# A helical minibinder against an actinomycete molybdenum cofactor carrier

The binder covers a patch of the molybdenum cofactor carrier from Actinomycetes formed by a loop and two helical stretches, where hydrophobic side chains lie among charged ones. The starting design has 63 residues and two helices. Every structure and binding outcome here comes from computation, and none has been measured.

Target: MRRIHRVVSGGQSGADRAGLDAAVAAGVEYGGWCPAGGWAEDYPCAPGLLADYPGLREAPGSDPSLRTYLNVRDSHATLIIGDQGVRHGNWCSPGTDLTIRTAGALGRPLLRDSGDPAEVERWLSGLGYQLTLNVAGPRESEQPGLYERARVVLGALLGHS

Starting binder: EKYSLESIFERFLKNFKEWEEWSKKKAKENGPNSSRDFIEYLETFLDLFAFFLFQLILYLLGF

The two are predicted to dock like this:
Amino acid sequence: MRRIHRVVSGGQSGADRAGLDAAVAAGVEYGGWCPAGGWAEDYPCAPGLLADYPGLREAPGSDPSLRTYLNVRDSHATLIIGDQGVRHGNWCSPGTDLTIRTAGALGRPLLRDSGDPAEVERWLSGLGYQLTLNVAGPRESEQPGLYERARVVLGALLGHS
Amino acid sequence: EKYSLESIFERFLKNFKEWEEWSKKKAKENGPNSSRDFIEYLETFLDLFAFFLFQLILYLLGF
């Protein structure tokens, strides 16, 4: 019995993309809502992400806020990777802020990754099995190196499930 | 403000225009007369409208 049976994300560069790729590598189902047209910063033209990630579903609009809302709503839990070790204080990207507010309002568990895989494992162990995990975070352009960092975290996480 | 009433309405209007364009594209792909097209349009509009109401409720209650 797997703890995480499905990973969803918006497909954006960085943490989102790492979630999809880590799921594929681990033999875990992936999905999620992407912007209409399959847009990501490295996929500027339709069909965009859908050419390489046909398991994604287009939201009914290109607004990142819309697909962010839908991915939180349609998951059991949200893991945010990024922003934690890069800036001091309470700053977070606008997309991260929306994700946090949405999860809180909908009563969905949410964790902002500290870089400690054991913390993530403890958090998930309190949530149960057969989870759909939403992966969120900044774009790769906003935090260079995020994709690789997220792949390490998610590889460890999905390898134990 | 990104959570102002004005910004919530601006976001909805932008999303609605894109939903309208998406629905035209889908109608072209699926043909003109499909009950499945109507159900899909309704479901996707309701997702969009649910997001608008979600933001509005948070604005009115959760300052």

Binder helix 1 faces the target's Ser62, Asp63 and Ser65. Helix 2 runs from the target's Pro60 across Leu66, Tyr69, Leu70 and Arg73 to Ala105 and Leu106. Each mutant is built on the current lead, the best design so far, and compared with it.

## Helix 2 and the helix 1 contact with target Asp63

With I39E, the starting design is predicted to be matched as a binder. Neither isoleucine nor glutamate at this helix 2 position holds steady contact with the target, which probably explains why the new charge matters little. The edit is not kept.

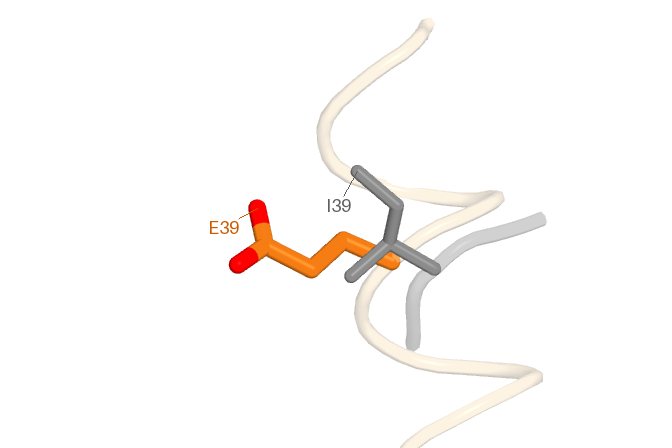
I39E, with no target residue near enough to draw; close-ups show the old side chain in gray, the new in orange and target residues in blue. Each close-up shows one of several predicted models, with close polar atoms joined by dashes; only those that persist from model to model count as bonds in the text.

R11L versus the current lead: stronger predicted binding. On helix 1, Arg11 lies against the target's Asp63 and Ser65, forming a salt bridge to the former and a hydrogen bond to the latter. Leucine retains only the packing against Asp63. The contacts do not explain the gain, though exposed salt bridges often contribute little once the cost of shedding water is paid. R11L is carried forward.

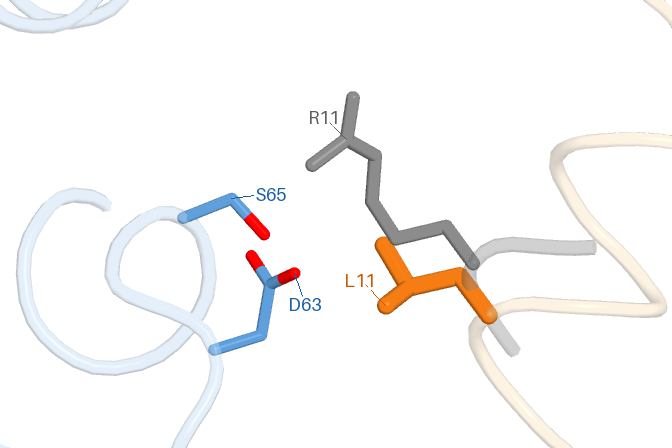
R11L beside target Asp63 and Ser65.

## The center of helix 2 and the target loop

Together, K14T, F51M and L58I sharply lower predicted affinity. In the current lead, Lys14 hydrogen-bonds to the target's Ser62, Phe51 rests on its Ser65, Leu66 and Tyr69, and Leu58 meets its Ala105. The mutant cannot be placed reliably on the target, so its contacts are unknown and no single edit can be blamed. All three are dropped.

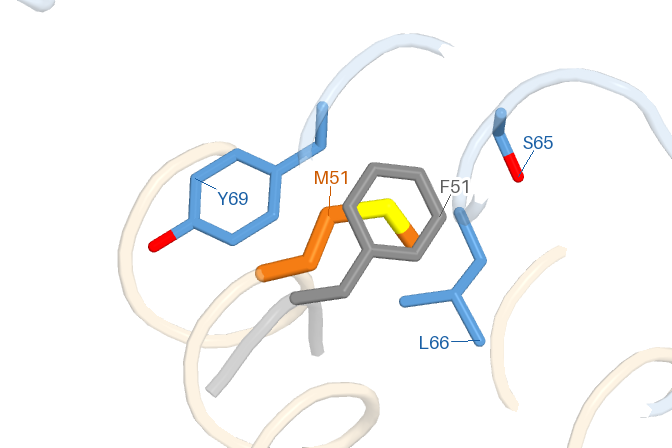
F51M with target Ser65, Leu66 and Tyr69.

With T44R, the current lead is predicted to be outperformed. Thr44, on helix 2, touches only the target's Pro60. Arginine keeps that contact and reaches the backbone of target Glu58 and Ala59 with hydrogen bonds, while binder Leu48 also settles against Pro60. This fuller grip on the loop seems to outweigh the nearby positive charge of target Arg57. T44R joins the lead.

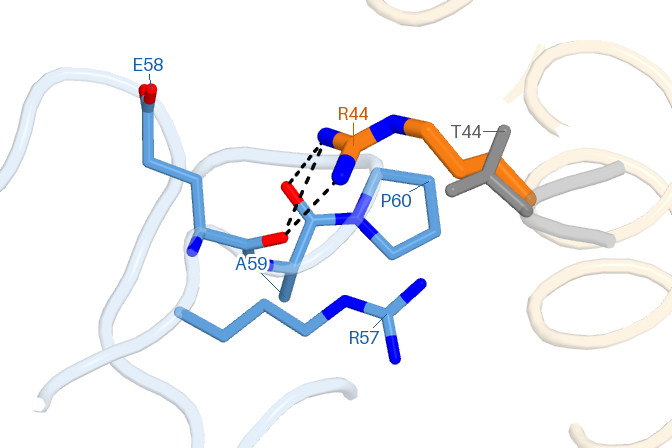
T44R along target Arg57, Glu58, Ala59 and Pro60.

## Helix 2 along the target's helices

E1D, E43K and F54L versus the current lead: about equivalent in predicted binding. Asp1 loses Glu1's proximity to the like-charged target Asp97, and position 43 makes no steady contact either way. Phe54 spans target Tyr69, Thr102, Ala105 and Leu106, whereas leucine reaches only Tyr69. Meanwhile, binder Leu48 gains target Leu66, and Arg44 is no longer close to target Arg57. Gains and losses may cancel. The lead is unchanged.

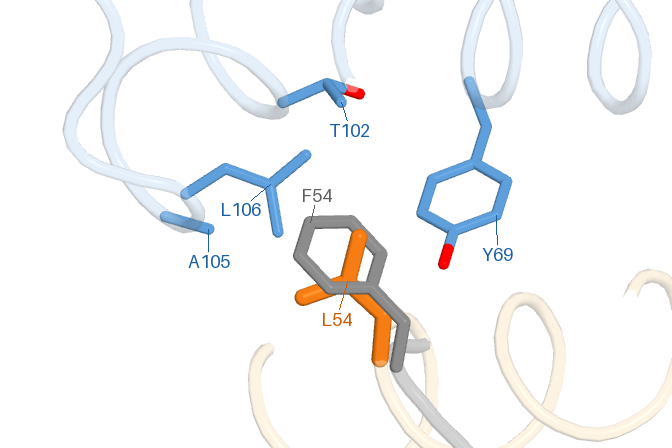
F54L with target Tyr69, Thr102, Ala105 and Leu106.

The combination D47E, L48F and F63Y lowers computed affinity. Glu47 preserves the aspartate's contact with target Leu70 and salt bridge to Arg73, and adds Pro60. Phe48 extends from target Pro60 to Leu66. At the binder's C-terminus, Tyr63 leans on target Ala105 but loses Phe63's backbone hydrogen bond to Arg101. Extra packing does not guarantee a better fit, and the set is discarded.

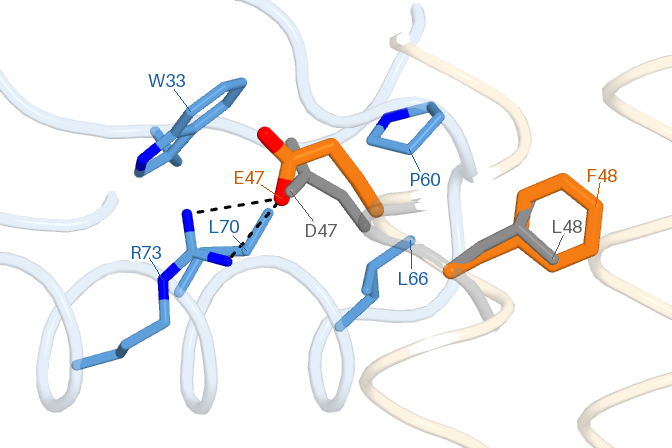
D47E and L48F near target Pro60, Leu66, Leu70 and Arg73.

If L11K, D47E and F63Q go in, the current lead is expected to remain by far the better binder. Lys11 trades leucine's packing on target Asp63 for a salt bridge. Glu47 still pairs with target Arg73 but shifts from Leu70 to Pro60, and Gln63 only grazes Arg101, without the backbone hydrogen bond. Binder Glu18 also loses target Gly61. Restoring a charge pair with Asp63 does not rescue this set, which is not kept.

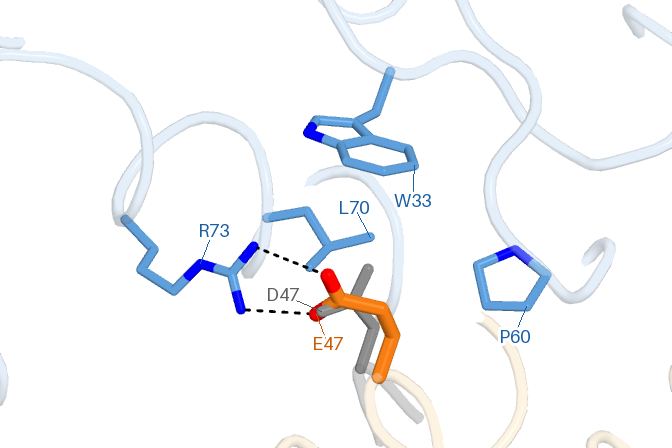
D47E among target Trp33, Pro60, Leu70 and Arg73.

F51V versus the current lead: much weaker predicted binding. Valine still touches target Leu66 and Tyr69 but no longer reaches Ser65. Elsewhere, binder Asn15 gains target Leu66 and binder Tyr3 loses Arg101. This lone edit suggests that a small branched side chain cannot replace the broad ring at the center of the interface. Phe51 stays.

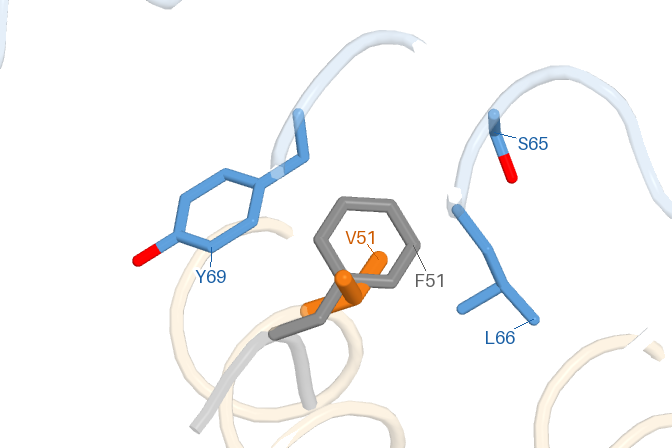
F51V with target Ser65, Leu66 and Tyr69.

Combining L11I, D47E and L48V cuts predicted affinity steeply. Ile11 only brushes target Asp63 and Ser65, while Glu47 keeps Leu70 and Arg73, and Val48 keeps Pro60. Such modest contact changes do not account for the drop, although isoleucine and valine suit helices less well than leucine. D47E recurs in these weaker sets but never appears alone, so its role is unresolved. None is retained.

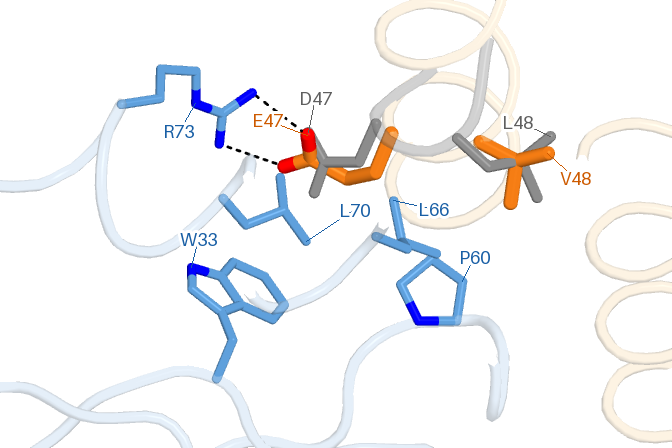
D47E and L48V near target Pro60, Leu66, Leu70 and Arg73.

## Around target Tyr69

With A50F, the mutant is predicted to roughly match the current lead. Ala50, on helix 2, makes only glancing contact with target Tyr69, and phenylalanine does no more. The added bulk apparently finds nothing to fill, and the edit is left out.

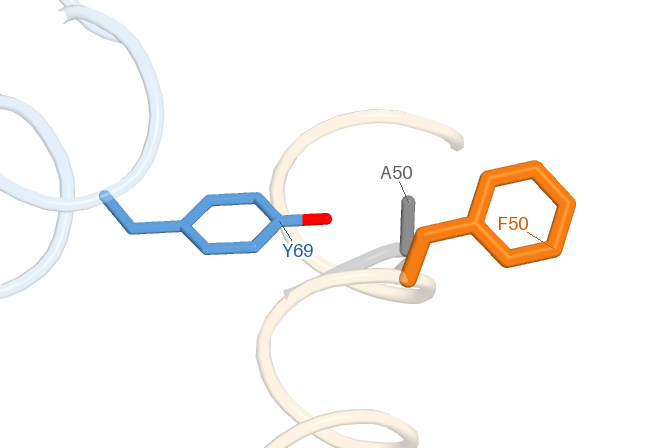
A50F beside target Tyr69.

W19N, S34N and A50E versus the current lead: stronger modelled binding. Position 19 on helix 1 skims target Pro60 before and after, and loop position 34 has no steady contact. Glu50, however, lies against target Tyr69, hydrogen-bonds to it and forms a salt bridge with Arg73. Binder Glu18 loses target Gly61, and Arg44 loses both its Glu58 hydrogen bond and its proximity to Arg57. Glu50 is the likeliest source of the gain, though it is not isolated. All three edits are carried forward.

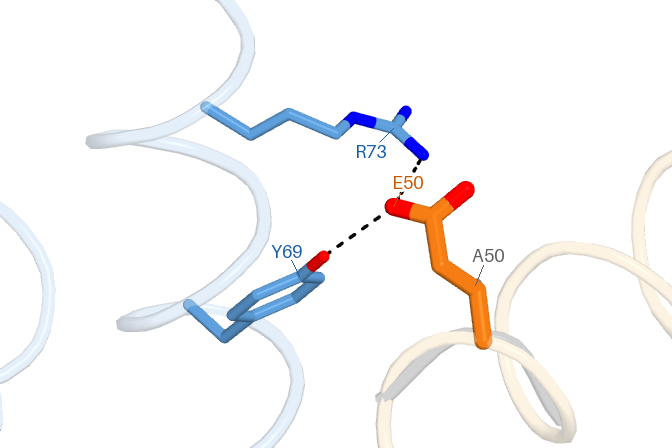
A50E with target Tyr69 and Arg73.

F51R greatly lowers predicted affinity. The ring that covers target Ser65, Leu66 and Tyr69 is gone, and no dependable bound arrangement emerges. A flexible, charged side chain is probably a poor substitute on this largely nonpolar surface. The lead keeps Phe51.

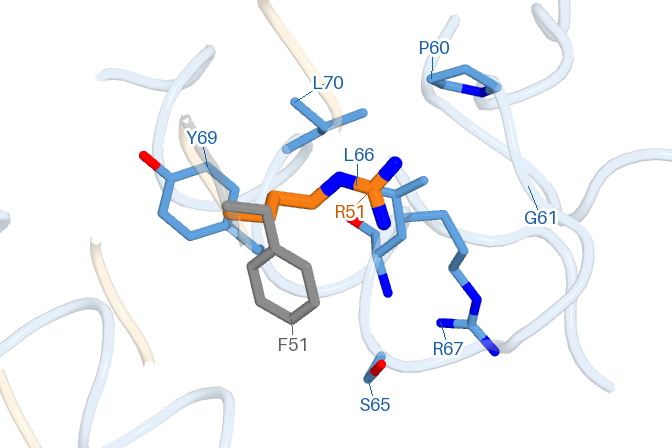
F51R laid onto the earlier design's pose, near target Ser65, Leu66, Arg67 and Tyr69.

## The binder's termini and both helices

If Y3L is made, the current lead is expected to be about equalled. Tyr3, in the N-terminal loop, rests against target Arg101, while leucine makes no steady contact. Binder Leu48 picks up target Leu66. The tyrosine contact appears dispensable, but the edit offers no advantage and is not kept.

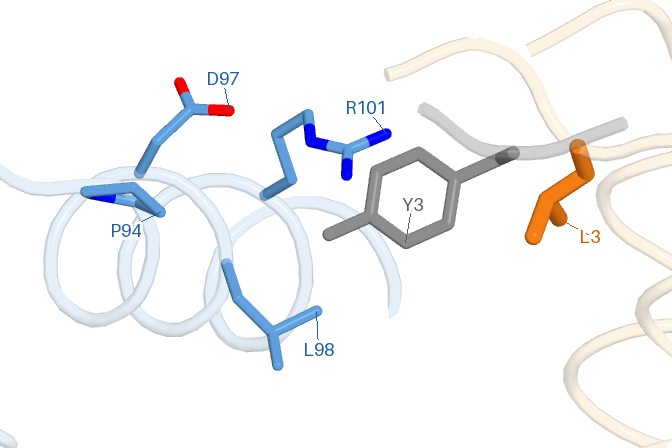
Y3L near target Asp97, Leu98 and Arg101.

K14H, N15D and F51L versus the current lead: far weaker predicted binding. On helix 1, His14 hydrogen-bonds to target Ser62 and Asp15 meets Gly61, where the old residues made only light contact. Leu51 holds target Leu66 and Tyr69 but loses Ser65, as valine did. Binder Phe54 loses target Leu106, while Leu48 gains Leu66. The missing ring is a plausible cause, though the other edits may contribute. The set is dropped.

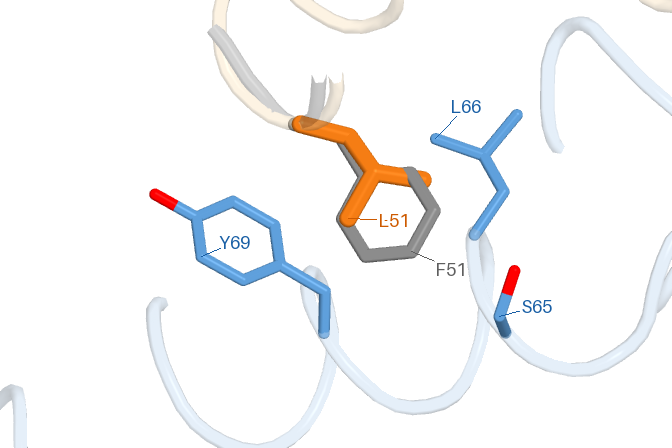
F51L with target Ser65, Leu66 and Tyr69.

Together, N15L, K28A and L58S leave computed affinity about unchanged. Leu15 sits against target Gly61 and Leu66, which asparagine only brushed. Position 28 has no steady contact either way, and Ser58 gives up leucine's faint contact with target Arg101 and Ala105. Binder Tyr3 gains a hydrogen bond to Arg101. These small shifts may offset one another, and the lead stands.

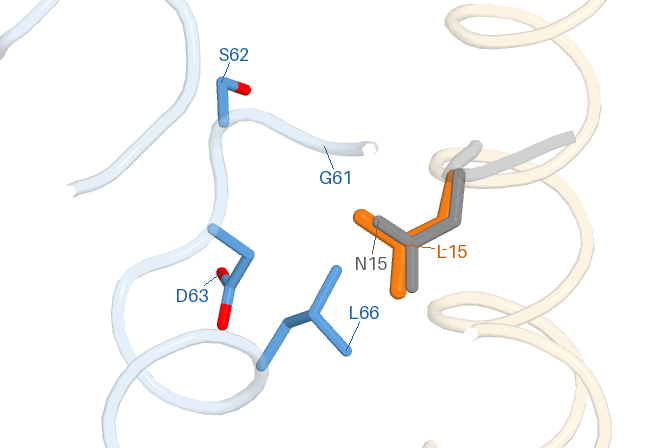
N15L beside target Gly61, Ser62, Asp63 and Leu66.

With F63Q alone, the current lead is predicted to be matched. The binder's terminal residue hydrogen-bonds to target Arg101 through its backbone, which glutamine does equally well here. This suggests that F63Q was not the main problem in the earlier set containing it, although the lead has since changed. It is not adopted.

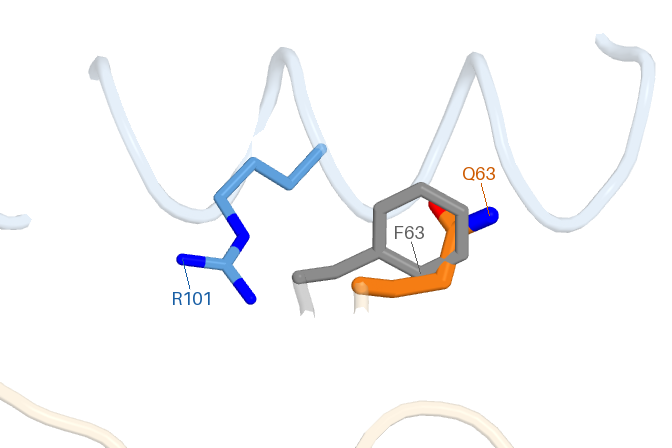
F63Q beside target Arg101.

E43S versus the current lead: equivalent predicted binding. Glu43, on helix 2, only grazes target Arg57, and serine has no steady contact. The opposite charges seem too loosely associated to matter, so Glu43 stays.

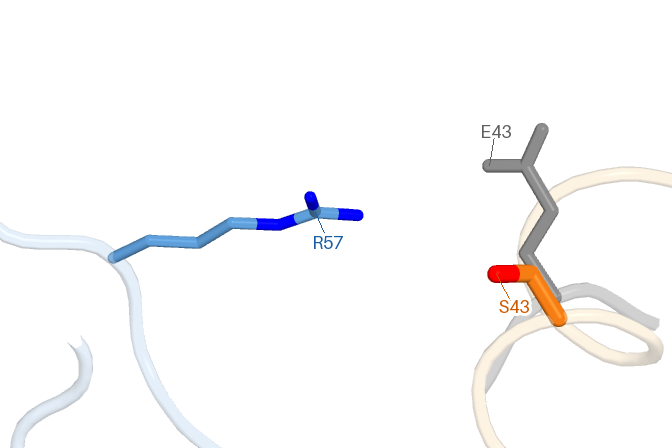
E43S near target Arg57.

## The whole interface

The best design carries R11L, W19N, S34N, T44R and A50E. It is predicted to bind far better than the starting design, with a confidently modelled interface.

Final binder: EKYSLESIFELFLKNFKENEEWSKKKAKENGPNNSRDFIEYLERFLDLFEFFLFQLILYLLGF

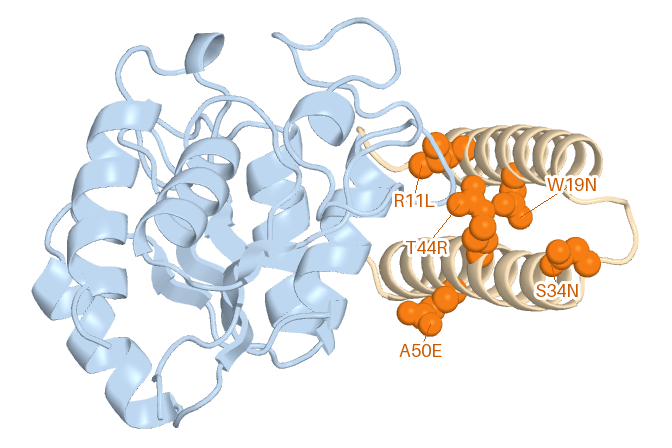
The final complex, with the target in pale blue, the binder in pale orange and side chains that differ from the start as orange spheres.

Above all, the predictions favor phenylalanine at binder position 51, covering target Ser65, Leu66 and Tyr69. Beside it, they favor acidic residues facing target Arg73: Asp47, which also touches Leu70, and Glu50, which also engages Tyr69. Along the target loop, they prefer arginine to threonine at 44, with Leu48 beside it on Pro60, and leucine to arginine at 11, against Asp63.

Binder Glu18 hydrogen-bonds to target Ser62 but was never varied. Phe54 covers the patch from target Tyr69 to Leu106, though leucine was tolerated there alongside other edits. Positions 3, 39, 43 and 63 accept single edits with little predicted effect.

The clearest thing to avoid is a small or charged replacement for Phe51. Combinations that include glutamate at 47 also fare poorly in the predictions, although the responsible edits remain uncertain.